# Mutating a minibinder against a bacterial polymerase

The binder covers a mixed surface on a bacterial polymerase: a hydrophobic patch formed by helices and a strand, flanked by loops bearing glycines and charged side chains.

Target sequence: MSRTILHVDMNNCYASIECLYRPEIRNSPVALGSDPEARHGIVLAQNYIAKGMGVKTGAVLWQAKQKCPGLVIVPPDFKKYLIFSRMAREIYSDYTNQIEAFGIDENWLDVTGAEHIFGDGEKIADTIRQRVKSELGVTVSVGVS

Starting binder, 88 residues: EEELIEKLSSNSYDILKKLVKFMKEHRDKLDDGVSVESFEYNKKEAENGKMSDYEVFMLLFALVKLFREAGIMSDDEIRELKRIILEV

This is the structural model for those sequences.
């Protein structure tokens, strides 16, 4: 019997979560970094706007700020990201107990046994995308295989 | 979850050392905007106890992202690395 596997990946996990706490910056370029004044501060993550303006993970934070006017620098708070990761997995757990987590932002779900109840893999994927957005305020990309 | 965070990796500094070494070995594959020197500096700060466990974690996941984007680690290697970083 073939398996139905969903790969769930939280989009721009860290930056998306920070923009929920500060919605006024969601239309600004945002980068996560601890100290913009430090010579060796690093861009740890960024939103799509900052990425489109050339802000790259691993770049020096003060140089990114010079190149990207209006760049908002937010200190990372990994505790928030772990909480959101747990909340997302609680949503996934409504459809299967066969969840394999890889990091805080990726999960593989075996939903084969759930299809009789919730519809096929594509339907379950759509339901998960909608629930994560409506309940958590962030988005996920879901691949069905 | 403070208890989960305390369990997240007793080996995080050893992992960071290995990942920065791997970064240096493959620096020609990385985007020219990436500062290997800044990762080296921050690794040393972490080794000297000047970074929180959370900051070390963020640094580790930034390295994982860079390696995936550069195509210098396979998807299986990335998954294993993420698992090791969050091992409890």
């Amino acid at each position: 019997m073939s398996r139905t596997i969903l790969h769930v990946d939280m989009n721009n996990c860290y930056a998306s979560i920070e923009c929920l706490y500060r919605p006024e910056i969601r239309n600004s370029p945002v980068a996560l970094g601890s100290d913009p004044e430090a010579r060796h501060g690093i861009v740890l993550a960024q939103n799509y706007i900052a990425k489109g303006m050339g802000v790259k993970t691993g770049a020096v934070l003060w140089q990114a700020k010079q190149k990207c006017p209006g760049l908002v620098i937010v200190p990372p708070d990994f505790k928030k990201y772990l909480i959101f990761s747990r909340m997302a997995r609680e949503i996934y757990s409504d459809y299967t107990n066969q969840i394999e987590a890889f990091g805080i932002d990726e999960n593989w779900l075996d939903v084969t046994g759930a299809e009789h109840i919730f519809g096929d893999g594509e339907k379950i994927a759509d339901t998960i995308r909608q629930r994560v957005k409506s309940e958590l305020g962030v988005t996920v990309s879901v691949g069905v295989s | 979850e403070e208890e989960l965070i305390e369990k997240l990796s007793s080996n995080s500094y050893d992992i960071l050392k290995k990942l920065v070494k791997f970064m240096k070995e493959h620096r020609d594959k990385l985007d020219d905007g990436v500062s290997v020197e800044s990762f080296e500096y921050n690794k040393k700060e972490a080794e000297n106890g000047k970074m929180s466990d959370y900051e070390v974690f963020m640094l580790l996941f930034a390295l994982v992202k860079l390696f995936r984007e550069a195509g210098i680690m396979s998807d299986d290697e990335i998954r294993e690395l993420k698992r090791i970083i969050l091992e409890v």

All structures and effects on binding here come from computation rather than experiment. Each variant is built from and compared with the incumbent, the best design so far. Mutations are always in the binder.

## 1. Met58→Phe

Met58, in the binder's third helix, rests against target Tyr14, Leu44, Pro76, Phe78 and Tyr81. The variant scores about level with the incumbent and is set aside. Phenylalanine meets the same residues, suggesting that this hydrophobic patch accepts either a flexible chain or a ring.

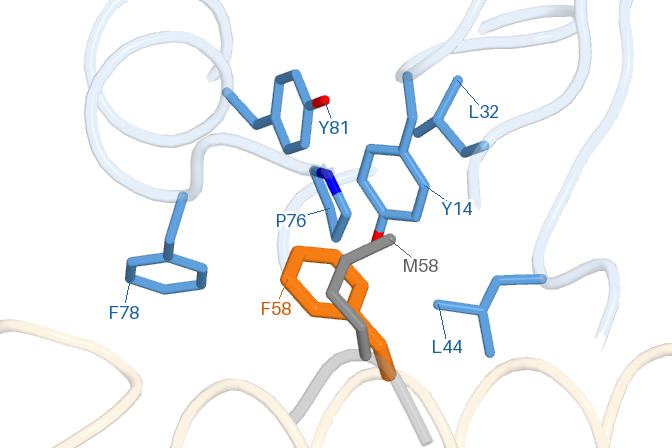
Met58→Phe among target Tyr14, Leu44, Pro76, Phe78 and Tyr81, with the old side chain gray, the new one orange and the target blue. The close-ups each come from a single predicted structure, whose polar contacts are dashed; only those that persist from model to model count as bonds in the text.

## 2. Glu2→Ile and Glu55→Ile

Glu2, near the N-terminus, has no stable target contact, while Glu55, in the third helix, hydrogen-bonds to target Ser34. Predicted binding hardly moves, so neither mutation is kept. Ile2 stays off the target, and Ile55 lies against target Ser34 and Pro76, perhaps trading the hydrogen bond for packing of similar worth.

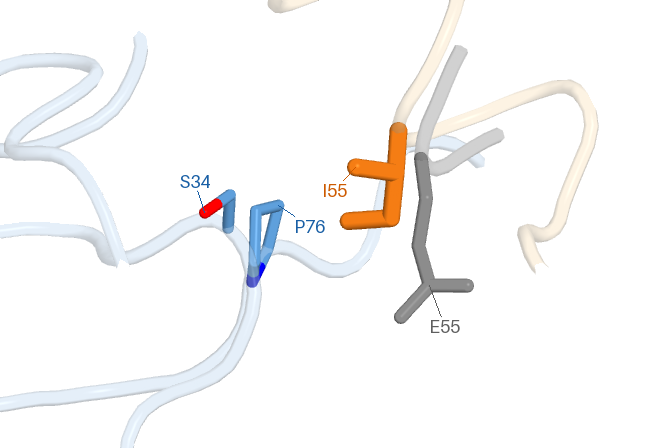
Glu55→Ile beside target Ser34 and Pro76.

## 3. Tyr41→Phe

Tyr41, in the second helix, leans on target His40. The calculation is indifferent to the mutation, and tyrosine stays. Phenylalanine keeps the contact, so the hydroxyl appears dispensable.

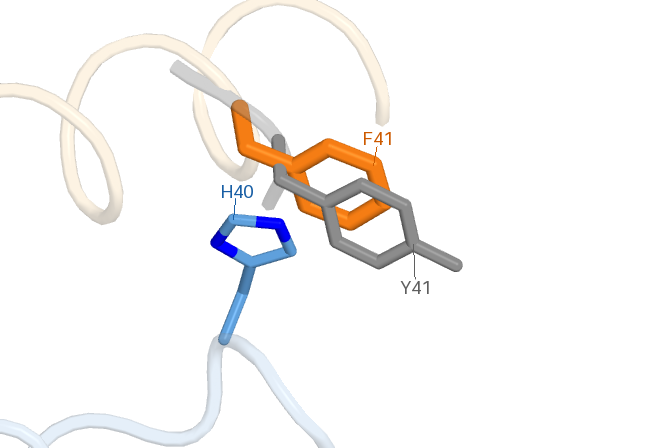
Tyr41→Phe beside target His40.

## 4. Phe57→Trp

Phe57, in the third helix, touches target Phe78. This variant scores much like the incumbent and is dropped. Tryptophan's larger ring system finds no partner beyond Phe78, which may be why it adds nothing.

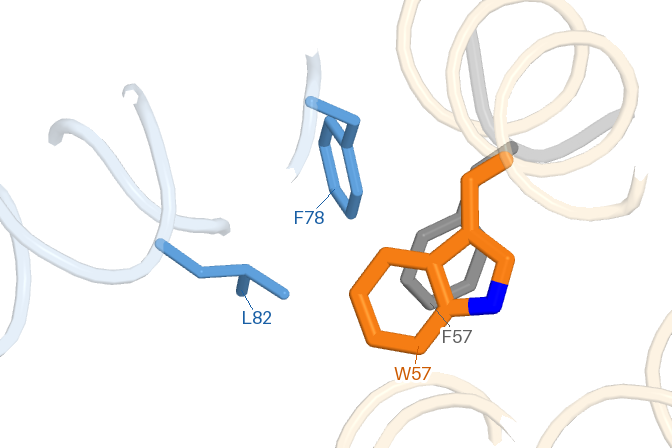
Phe57→Trp near target Phe78 and Leu82.

## 5. Asp31→Phe and Arg68→Tyr

Asp31, in a loop, forms a salt bridge with target Lys56, and Arg68, in the third helix, forms one with target Glu106. The pair is predicted to destabilize the complex and is rejected. Phe31 still touches Lys56 but cannot pair with its charge, while Tyr68 has no lasting target contact. The lost salt bridges are a plausible cause, though their shares cannot be separated.

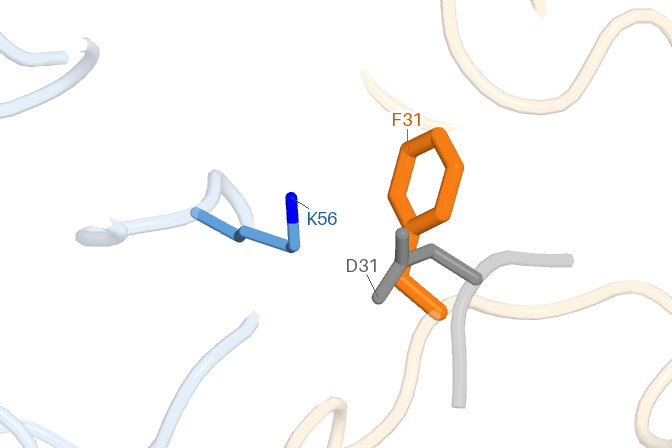
Asp31→Phe beside target Lys56.

## 6. Asn42→Tyr

Asn42, in the second helix, hydrogen-bonds to the backbone of target His40 and touches target Ile42. The mutation is predicted to boost binding, and this variant becomes the incumbent.

Tyrosine preserves both interactions, adds packing against His40 and reaches target Asp35 with a hydrogen bond. A large ring with a polar tip probably suits this loop because it covers more surface while still bonding to it. Elsewhere, binder Glu69 gains a salt bridge with target Lys51.

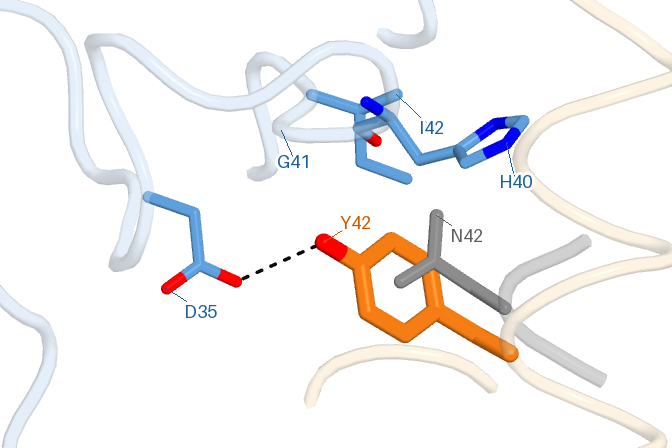
Asn42→Tyr with target Asp35, His40, Gly41 and Ile42.

## 7. Ser35→Arg

Ser35, in the loop before the second helix, makes a backbone-to-backbone hydrogen bond with target Gly58. The variant scores far below the incumbent and is discarded.

Arginine instead bonds to the backbone of target Thr57 and lies against Gly58 and Ala59. The original backbone bond disappears, as does binder Val34's contact with Gly58. The long side chain likely disturbs a close fit between the two loops.

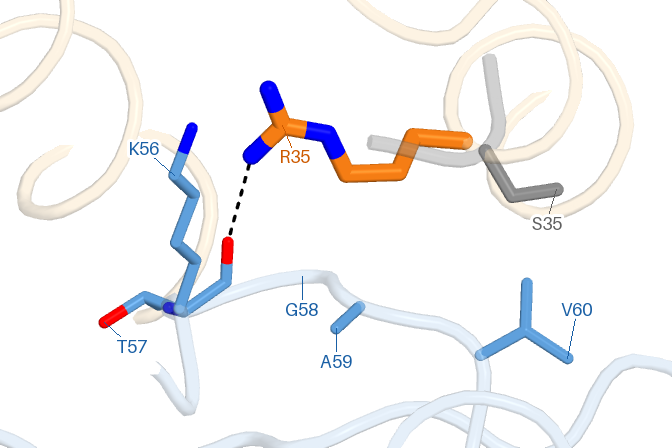
Ser35→Arg along the target loop from Lys56 to Val60.

## 8. Gly33→Glu and Phe57→Tyr

Gly33, in the same binder loop, only grazes target Gly58, Ala59 and Val60, while Phe57 rests on target Phe78. Together the mutations are predicted to stabilize the complex, and both pass into the new incumbent.

Glu33 forms a salt bridge with target Lys67, and Tyr57 keeps the Phe78 contact. Nearby, binder Glu37 gains a salt bridge with target Arg39. Better charge pairing is an attractive explanation, but neither mutation is tested alone.

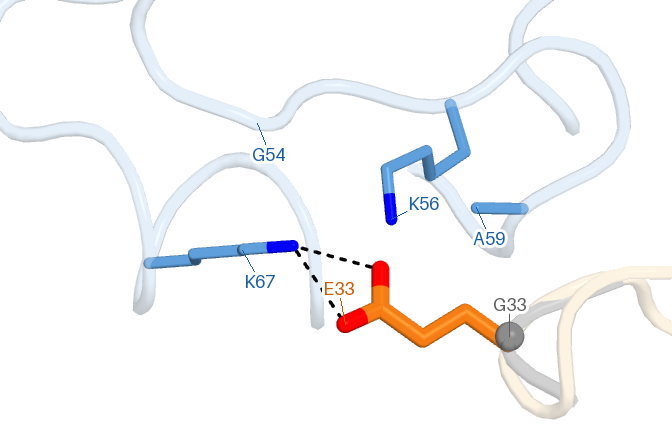
Gly33→Glu near target Lys56, Ala59 and Lys67.

## 9. Lys65→Gln

Lys65, in the third helix, lies against target Ala45 and Thr57. No appreciable change in binding is predicted, and lysine remains. Glutamine merely brushes target Lys51 and Thr57, so the lysine's packing seems to contribute little.

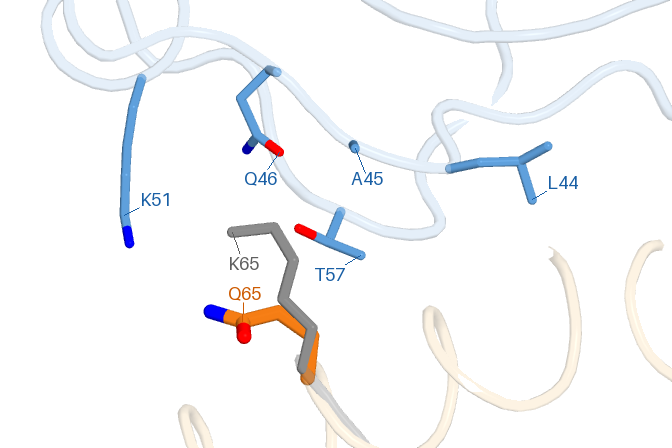
Lys65→Gln near target Ala45, Lys51 and Thr57.

## 10. Phe61→Leu and Arg83→Lys

Phe61, in the third helix, contacts target Phe78 and Gly103, and Arg83, in the fourth, contacts target Phe102. The calculation disfavors the combination, leaving the incumbent in place.

Lys83 retains Phe102, but Leu61 gives up both former partners and touches target Tyr14 instead. Binder Met58 also loses target Leu44. Poorer filling of the hydrophobic patch may be responsible, although this variant cannot apportion the loss.

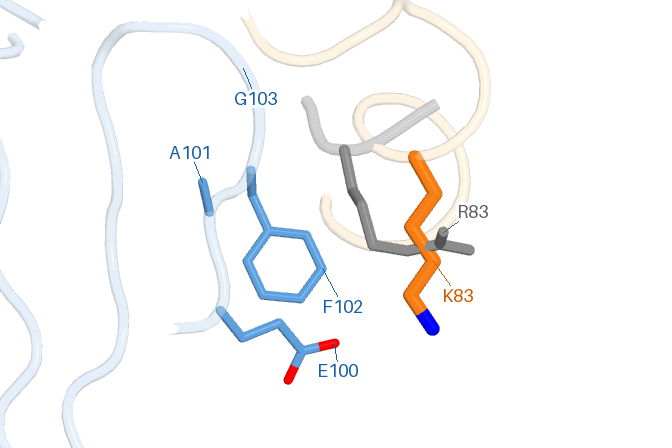
Arg83→Lys near target Glu100, Ala101, Phe102 and Gly103.

## 11. Leu4→Ser and Leu66→Glu

Leu4, near the N-terminus, nestles against target Lys79 and Ile83, while Leu66, in the third helix, touches target Thr57. These mutations are predicted to diminish binding sharply and are not kept.

Ser4 makes no stable contact, Glu66 scarcely reaches Thr57, and binder Phe61 loses target Phe78. Replacing hydrophobic side chains with polar ones probably loosens the packing, with either or both to blame.

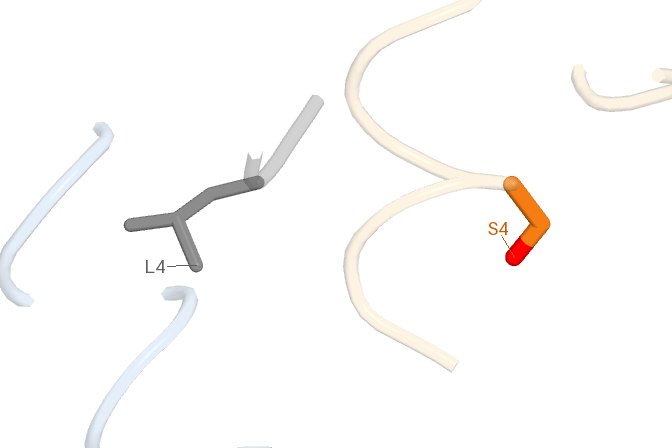
Leu4→Ser, with the old binder laid onto the new pose and no target residue near enough to draw.

## 12. Lys65→Gln and Arg83→Lys

Two earlier mutations are combined, replacing Lys65, against target Ala45 and Thr57, and Arg83, against target Phe102. The result scores on a par with the incumbent, which stands.

Gln65 again makes only glancing contact. Lys83 keeps Phe102 and adds a salt bridge to target Glu100, without evident benefit. Since lysine is tolerated here, Phe61→Leu becomes the likelier cause of the loss in variant 10.

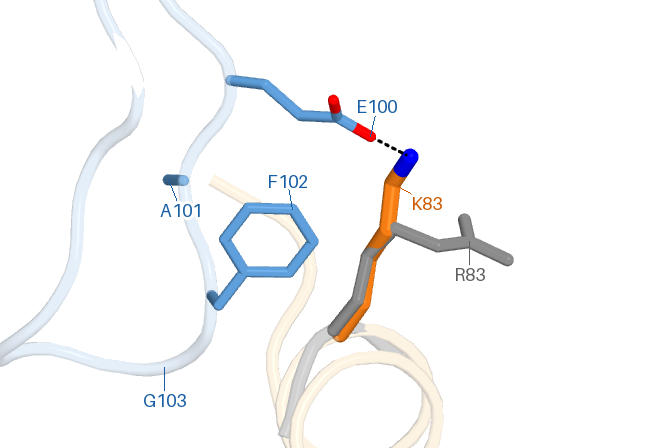
Arg83→Lys beside target Glu100 and Phe102.

## 13. Leu86→Met

Leu86, near the C-terminus, touches target Leu82 and Ile104. The complex is predicted to be about as stable as before, so leucine stays. Methionine keeps Ile104 and exchanges Leu82 for Gly103, apparently an even trade between hydrophobic side chains of similar size.

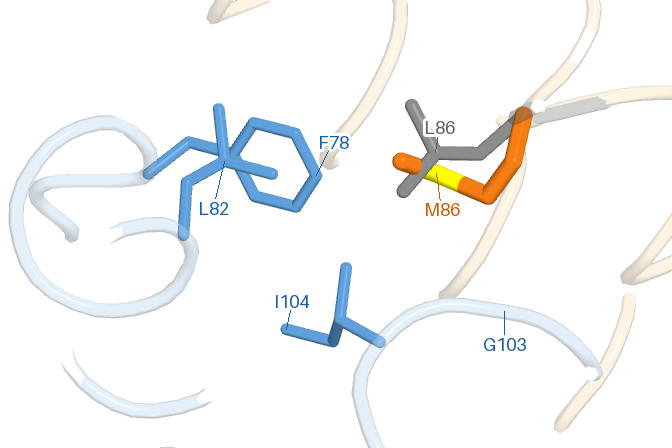
Leu86→Met near target Leu82, Gly103 and Ile104.

## 14. Leu60→Ala

Leu60 sits in the third helix without any lasting target contact. The variant scores below the incumbent and is rejected.

Alanine has no such contact either, so direct interactions cannot explain the result. Binder Leu4, Val34 and Ser38 all lose contacts, hinting that leucine supports the fold that positions them.

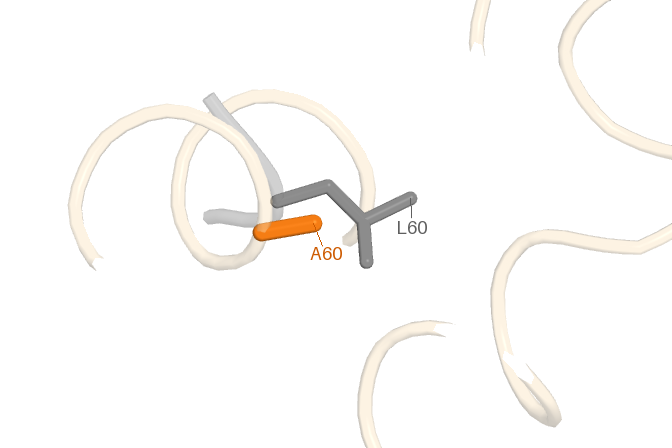
Leu60→Ala, with no target residue close enough to draw.

## 15. Glu37→Asp

Glu37, in the second helix, pairs with target Arg39 and touches target His40. The calculation has no clear preference, and glutamate is retained. The shorter aspartate loses the salt bridge and only skims His40, suggesting that this charge pair is worth little.

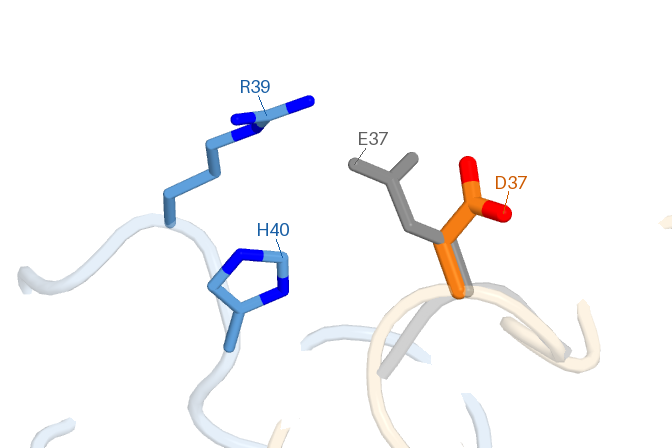
Glu37→Asp near target Arg39 and His40.

## 16. Tyr41→Leu

Tyr41 still leans on target His40. Predicted binding is essentially unchanged, and the incumbent holds. Leucine also touches His40, so this position seems to need neither the hydroxyl nor the aromatic ring.

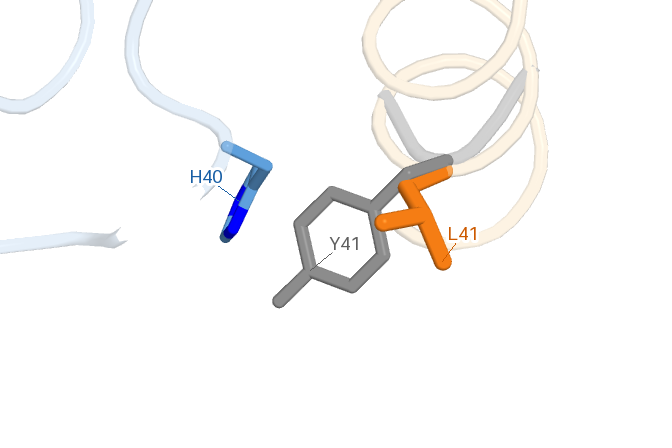
Tyr41→Leu beside target His40.

## The resulting design

The best design overall is variant 8, carrying Gly33→Glu, Asn42→Tyr and Phe57→Tyr. It scores far above the starting binder, and its interface is predicted with confidence.

Final binder: EEELIEKLSSNSYDILKKLVKFMKEHRDKLDDEVSVESFEYYKKEAENGKMSDYEVYMLLFALVKLFREAGIMSDDEIRELKRIILEV

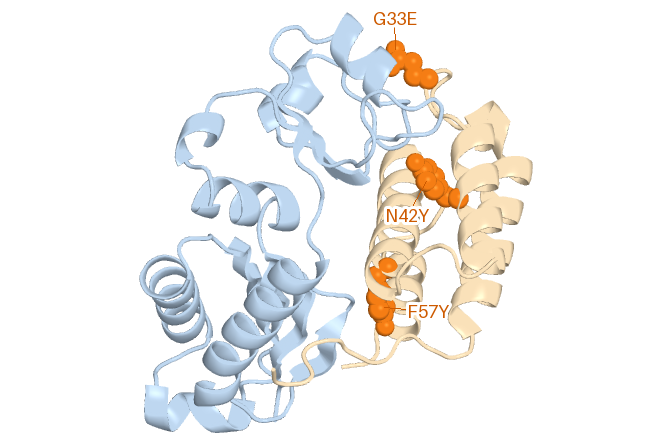
The final complex, with the target pale blue, the binder pale orange and the mutated side chains as orange spheres.

## What this target wants from a binder

The predictions favor large hydrophobic side chains on the patch around target Phe78: methionine or phenylalanine at binder position 58, an aromatic at 57 and probably phenylalanine at 61. At the target's His40 loop, they favor tyrosine over asparagine at binder position 42, the only gain traced to a single mutation. Along target Gly58, they favor serine over arginine at binder position 35, apparently to preserve the backbone hydrogen bond.

Acidic binder residues at 31 and 33, facing target Lys56 and Lys67, also appear to suit the surface, though that evidence comes from paired mutations. Binder Arg79 and Lys82 meet the acidic stretch around target Glu106 but are untested. Salt bridges do not always pay, as binder positions 37 and 83 suggest, and positions 41, 65 and 86 tolerate the alternatives tried.

The calculation argues against stripping the charges from binder positions 31 and 68 together, making Leu4 and Leu66 both polar, or trimming Leu60 to alanine, even though it lies outside the interface.